Client: The target is a DUF952 domain-containing protein from Chloroflexota: MNSKPQKILHVTTSKIWNQFQSLPFYETESLKNEGFIHNCTKGQLLNVIGRHFSSHQALILLEIETAKLKSPLLMEESYPNDWYPHIYGRLNKDAITRVIPIEADSFGSFILPDNL

The starting antibody Fv, with each chain numbered sequentially, is: VH: EVQLQESGPSLVKPSQTLSLTCSVTGDSVTSGYWSWIRKFPGNKLEYMGYINYSGVTSYHPSLKSRISITRDTSKNQYYLQLNSVTTEDTATYYCARTNVFYWGQGTSVTVSS VL: DIVLTQSPATLSVTPGDSVSLSCRASQSVTMVFHWYQQKSHESPRLLIKYVDELESGIPSRFSGSGSGTDFTLSINSVETEDFGMYFCQQKTDTSWTFGGGTKLEIK

Structure prediction before any mutation:
């Protein structure tokens, strides 16, 4: 069993994020289709962007404090020897500590904020 | 709508390998988690293991030495192999999409000489 | 591994009775905890997910509760279509297990 990280990140778009603006929770299509919300650690972030968001020019990062989650967090082996944090249920917004817009440069690469 | 269909032999002799196929429609086996579950006579359910979207497997510890779950993404199928079966492996076998509660109809397998 | 013990093993009731089915874990489990119904010759059917969330299409006479090691499925005013097997299920990082089941049958 891998130890639970204190902070995790969720990658989304402003379109999806804005759908939950007035709600006390956030959820994804993956919660419906796969049973959990996909997240990552700081060190996994560029891999996630490259695998799933390579065509996007702008994204939103949700910084999440795992101790504040109301839904179970499981660390699961998503790729060989690479364990990812999965939230099994809705994400309560009071667990979100920052909402961080990021943008791709002219070459399509995302430059991450230094203070992640 | 996701649908799962099990296929394979209904009778297997002791010491042989049980091989089952799950055919998936309505979604790709490269999305999410895909599992095998069995129900013994007497109605006990056992979660056997899964294969996920990247091909990573995880198996119940009691089966780890003799189970293999694989997939063929071009056919949208995933498979169960259970080696060295005994009469205690007689069960109804289900394929299922893990965490989102779609189950196949089940296939009955008897292990008998 | 985490053992789920369901009690009673068999519960004989008359339609209209209200019942509670127990599932106890050998150690504390997460809220990734579900209840299934299985009728003869059918696949399991999800009733309650995440301890207390009623699945779409399931009658409101079903409810779930519990935490830690002790979980309960309640059926308020049992109907004839409710007879069958009931299973609890839990998932952690390293363990997925089902309970041994409770058979709900007509008295």

Consultant: Every structure and binding effect here is computed, not measured.

Client: Take H:D27A/L:M31K, with H: marking the heavy chain, L: the light, and no prefix the target. H:D27 has no steady contact, and L:M31 rests on P72. How would affinity compare?

Consultant: Higher affinity is predicted, so this variant becomes the template. H:A27 also makes no steady contact, and L:K31 only grazes P72. The contacts don't explain the gain, and neither replacement can be credited alone.

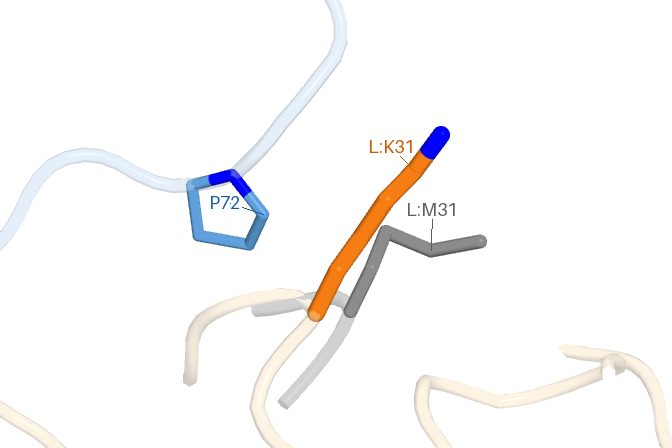
L:M31K near P72, with the old side chain gray, the new one orange and target residues blue. Only one of the repeated predictions is pictured each time, with dashes for its possible hydrogen bonds; the text follows the consensus of the predictions, so the two can differ.

Client: In the template, H:Y33 lies against F36, and L:D93 hydrogen-bonds to the M75 backbone. Is H:Y33K/L:D93Y beneficial, detrimental or neutral?

Consultant: Strongly detrimental, in the prediction. H:K33 keeps F36, adding a salt bridge to E76 and a hydrogen bond to Y88, while L:Y93 meets M1 and W83. But the M75 bond goes, and H:N99 loses its hold on Y88. The new contacts apparently cannot repay those losses.

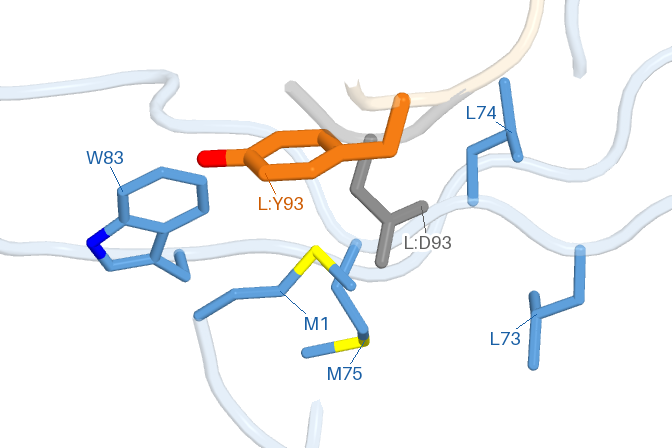
L:D93Y with target residues M1, M75 and W83.

Client: H:S54 bonds to the S78 backbone and touches Y79. Would H:S54H be a gain or a loss?

Consultant: A large predicted loss. Histidine contacts both residues and hydrogen-bonds to Y79, but gives up the backbone bond. Serine's small hydroxyl probably fits where a ring cannot.

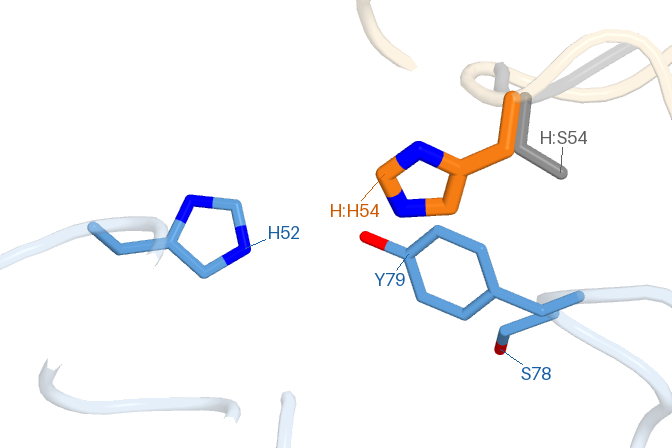
H:S54H with target residues S78 and Y79.

Client: H:V56 sits against E77, Y79 and P80, while L:K31 skims P72. Your verdict on H:V56G/L:K31P: help, hindrance or neither?

Consultant: A major hindrance is expected. L:P31 settles against P72, but H:G56 has no steady contact, and L:V32 loses Y88. Stripping away valine's nonpolar surface is a plausible cause, though proline could also disturb its loop.

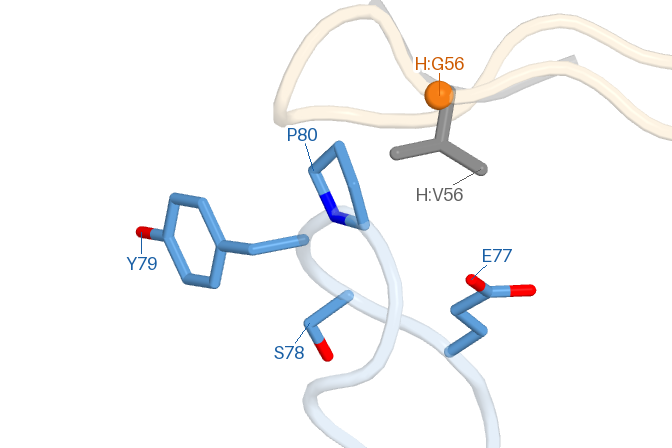
H:V56G with target residues E77, Y79 and P80.

Client: Would L:D93F, replacing the aspartate that bonds to the M75 backbone, hurt binding?

Consultant: Yes, it's predicted to hurt. Phenylalanine only brushes M75, and its side chain cannot hydrogen-bond. The tyrosine variant lost that bond too, suggesting this spot suits a small polar group better than a ring.

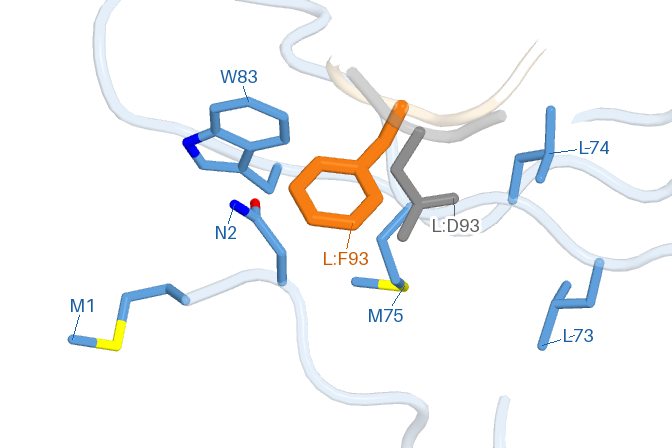
L:D93F with target residues M1, M75 and W83.

Client: H:N99 both hydrogen-bonds to Y88 and nestles against it. Imagine the template with only H:N99M. How would affinity compare?

Consultant: Lower, as modelled. Methionine touches F36 and Y88 but loses the hydrogen bond. H:T98 gains contacts with N33 and E34, while H:G32 and H:Y53 lose some of theirs. Nonpolar contact seems a poor substitute for the amide's fit.

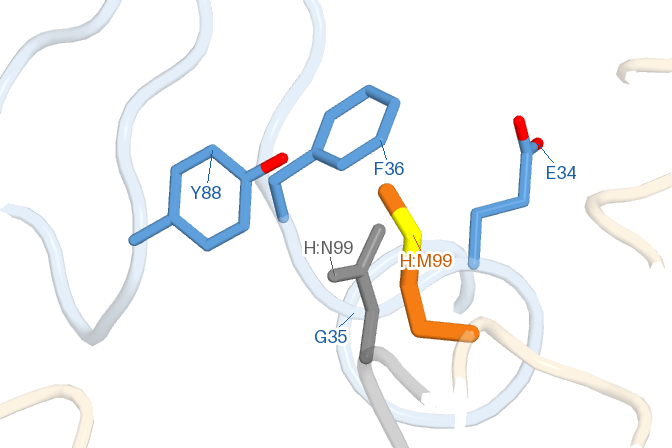
H:N99M with target residues F36 and Y88.

Client: How would you label H:N99H, at that same contact with Y88?

Consultant: Predicted to be very detrimental. Histidine keeps a hydrogen bond to Y88 but not the close packing, and H:R97 and H:V100 lose their contacts with the N33 backbone and E34, respectively. A bond alone seems insufficient; asparagine probably supplies it without disturbing the loop.

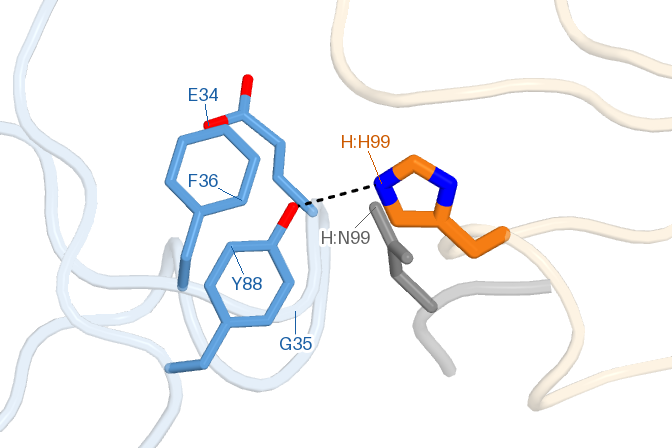
H:N99H with target residues E34, F36 and Y88.

Client: Back to H:S54, which meets the S78 backbone and Y79. Is H:S54L a gain or a loss?

Consultant: A heavy loss, by prediction. Leucine retains Y79 but cannot make the backbone bond, and the bonds from H:N52 to E77 and H:Y53 to S78 also vanish. Serine may support a whole local network.

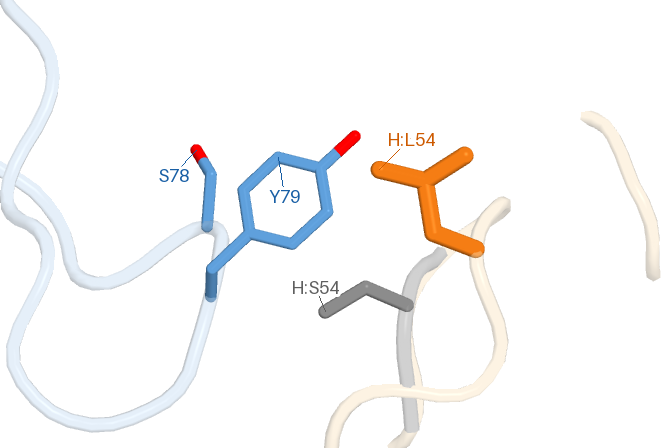
H:S54L with target residues S78 and Y79.

Client: Next to that serine, H:Y53 lies against H38 and S78 and hydrogen-bonds to S78 and H86. Does H:Y53Q/H:S54M help or hinder?

Consultant: It is predicted to hinder greatly. Glutamine only skims E34 and H38, and methionine keeps just Y79. Both bonds from these positions to S78 disappear, along with the ring's packing, so either replacement could be responsible.

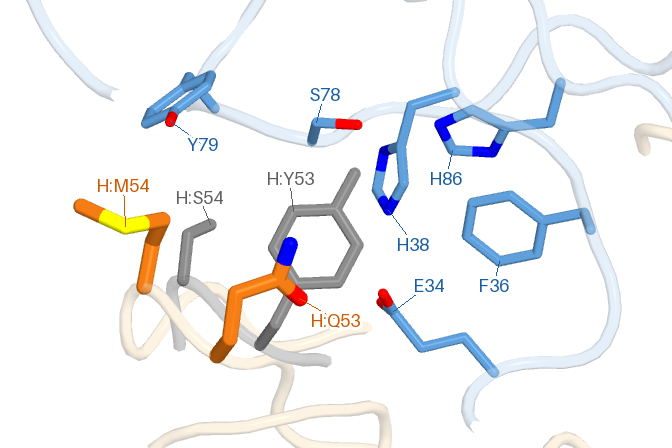
H:Y53Q/H:S54M with target residues H38, S78, Y79 and H86.

Client: L:T92 has slight contact with L74, as L:W96 does with E76. Would L:T92S/L:W96I hurt?

Consultant: No, it's predicted to help, and the template takes on both replacements. L:S92 still grazes L74, L:I96 has no steady contact, and H:Y53 loses its bond to H86. The contacts offer no explanation, though that bond looks dispensable.

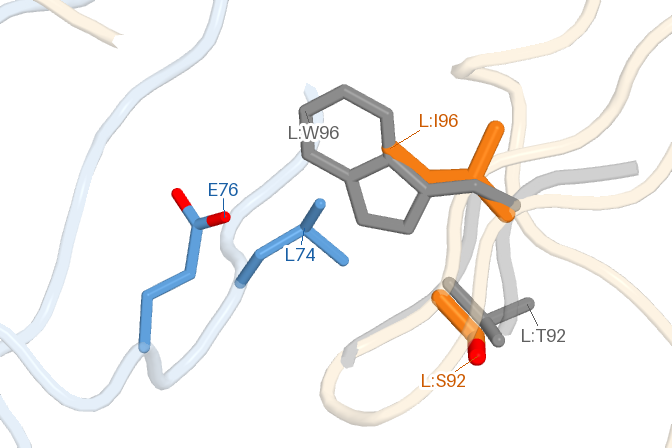
L:T92S/L:W96I with target residues L74 and E76.

Client: H:Y33 still rests on F36. How would affinity compare with H:Y33F?

Consultant: Predicted affinity is roughly unchanged, so the template keeps tyrosine. Phenylalanine holds F36 and also touches E76 and H86. The hydroxyl apparently contributes little.

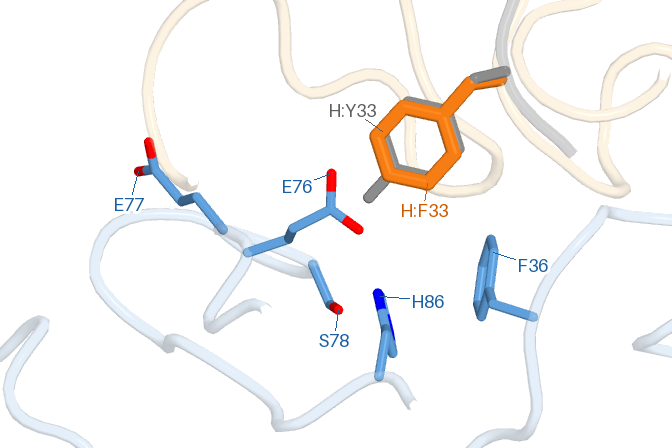
H:Y33F with target residues F36, E76 and H86.

Client: H:G32 hydrogen-bonds to E34 through its own backbone. Which label fits H:G32Q?

Consultant: Markedly detrimental, as computed. Glutamine touches N33 and E34 and bonds to the N33 backbone, but H:R97 loses its own bond there. H:N99 also loses packing with Y88, and H:V100 with E34. The added side chain probably crowds the third heavy-chain loop.

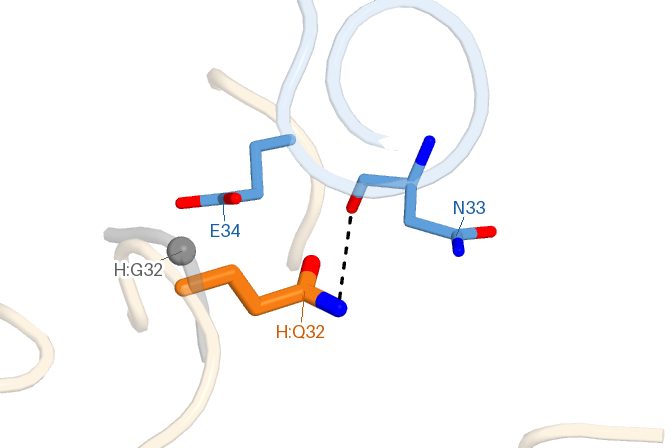
H:G32Q with target residues N33 and E34.

Client: H:S54 has its contacts with S78 and Y79, and L:T30 just reaches L74. Gain or loss for H:S54A/L:T30R?

Consultant: A large loss is expected. Alanine keeps Y79 without the S78 bond, and H:N52 loses its bond to E77. Arginine touches P72 but brings positive charge close to K4. Both could cost something, though every replacement of this serine forfeits the same backbone bond.

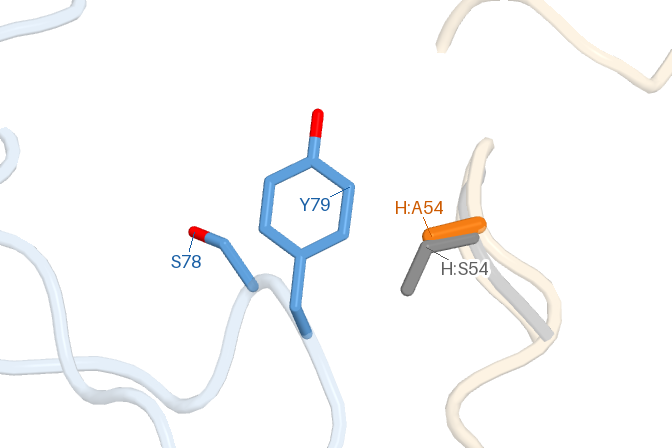
H:S54A with target residues S78 and Y79.

Client: What is your verdict on H:Y33L, replacing the ring that lies against F36?

Consultant: A predicted help, and this variant is the new template. Leucine contacts both F36 and E34. H:G32 loses its bond to E34, but H:Y53 now touches E34, H:N99 bonds to its backbone, and H:R97 lies against N33. Since phenylalanine makes little difference, leucine's smaller, branched shape may be what lets these neighbors settle in.

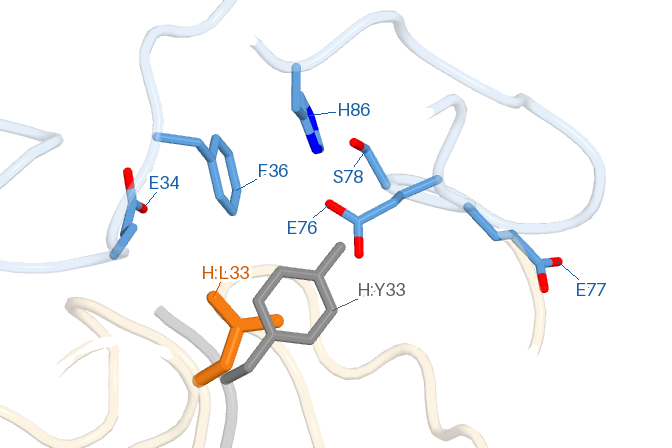
H:Y33L with target residues E34 and F36.

Client: H:N52 bonds to the backbones of E77 and S78. L:K91 lies against L74 and Y88, salt-bridges to E76 and hydrogen-bonds to Y88. Would H:N52H/L:K91V hurt?

Consultant: Yes, it's predicted to hurt badly. The modelled complex is too uncertain for new contacts to be read. Valine cannot supply lysine's charge, and histidine may not reproduce the amide's bonds, but their effects cannot be separated.

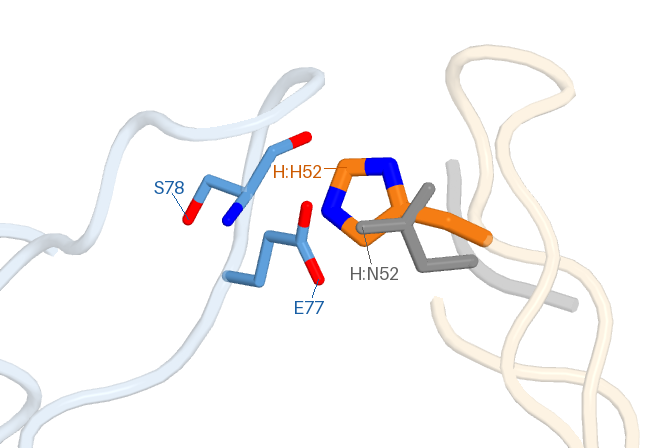
H:N52H, with the variant laid onto the template's pose, beside target residues E77 and S78.

Client: H:G32 now only brushes N33 and E34. How would affinity compare with H:G32N?

Consultant: Much lower, in the prediction. Asparagine bonds to the N33 backbone, but the binder shifts, H:R97 lets go of N33, and H:N99 loses its bond to E34. As with glutamine, there seems to be no room for the side chain.

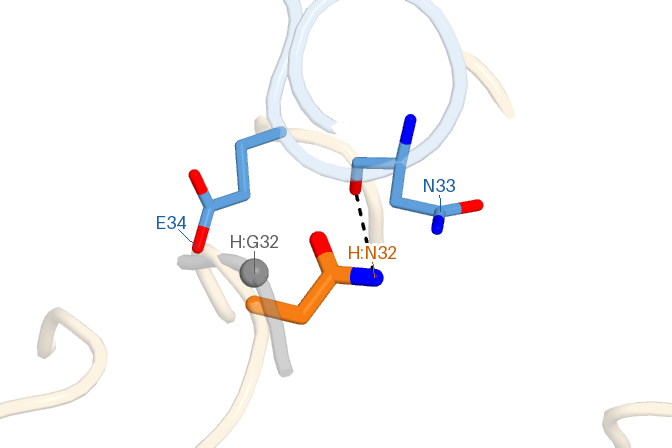
H:G32N with target residues N33 and E34.

Client: L:Y50 leans on Y88, and L:K91 engages L74, E76 and Y88. Is L:Y50E/L:K91L beneficial, detrimental or neutral?

Consultant: Severely detrimental, as predicted. Glutamate only grazes G89. Leucine still touches Y88 but has neither of lysine's polar interactions, and L:D93 loses its M75 bond. Both variants lacking this lysine fare poorly, which suggests it matters, though each carries a second replacement.

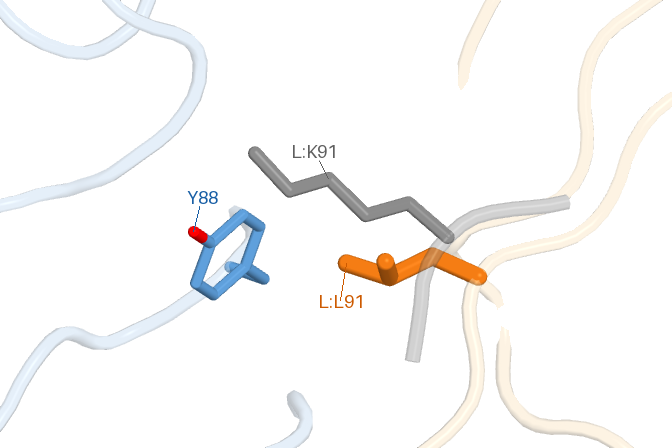
L:K91L beside target residue Y88, with the template laid onto the variant's pose.

Client: Which design comes out best overall?

Consultant: The template carrying H:D27A/H:Y33L/L:M31K/L:T92S/L:W96I. It is predicted to bind far better than the start, with a confidently modelled interface. Its sequence is: VH: EVQLQESGPSLVKPSQTLSLTCSVTGASVTSGLWSWIRKFPGNKLEYMGYINYSGVTSYHPSLKSRISITRDTSKNQYYLQLNSVTTEDTATYYCARTNVFYWGQGTSVTVSS VL: DIVLTQSPATLSVTPGDSVSLSCRASQSVTKVFHWYQQKSHESPRLLIKYVDELESGIPSRFSGSGSGTDFTLSINSVETEDFGMYFCQQKSDTSITFGGGTKLEIK

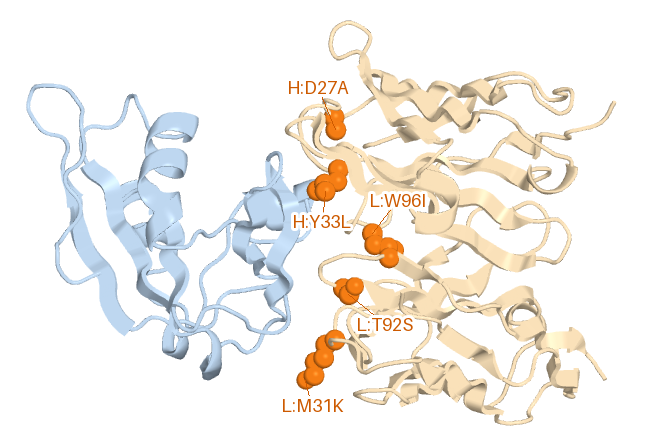
The whole final complex, with the target pale blue, the binder pale orange and side chains that differ from the start as orange spheres.

Client: So what does this target want from a binder?

Consultant: Along the target's E77 to P80 stretch, the predictions favor small polar side chains that bond to the backbone, H:S54 most clearly and probably H:N52, together with the H:Y53 ring and nonpolar H:V56. Around N33, E34 and F36, they favor glycine at H:32 and leucine over an aromatic at H:33, with H:R97 holding N33.

Y88 appears best served by the compact amide of H:N99, with L:V32 and L:Y50 alongside and L:K91 also pairing with E76. At L:93, aspartate is favored, bonding to the M75 backbone and, in the final design, salt-bridging to K4.

The predictions argue against enlarging H:G32, replacing H:S54 or H:N99, and putting a ring at L:93. Less certainly, they discourage removing the charge of L:K91 or placing positive charge near K4. Above all, they favor keeping the polar network intact, since a new contact often displaces several existing ones.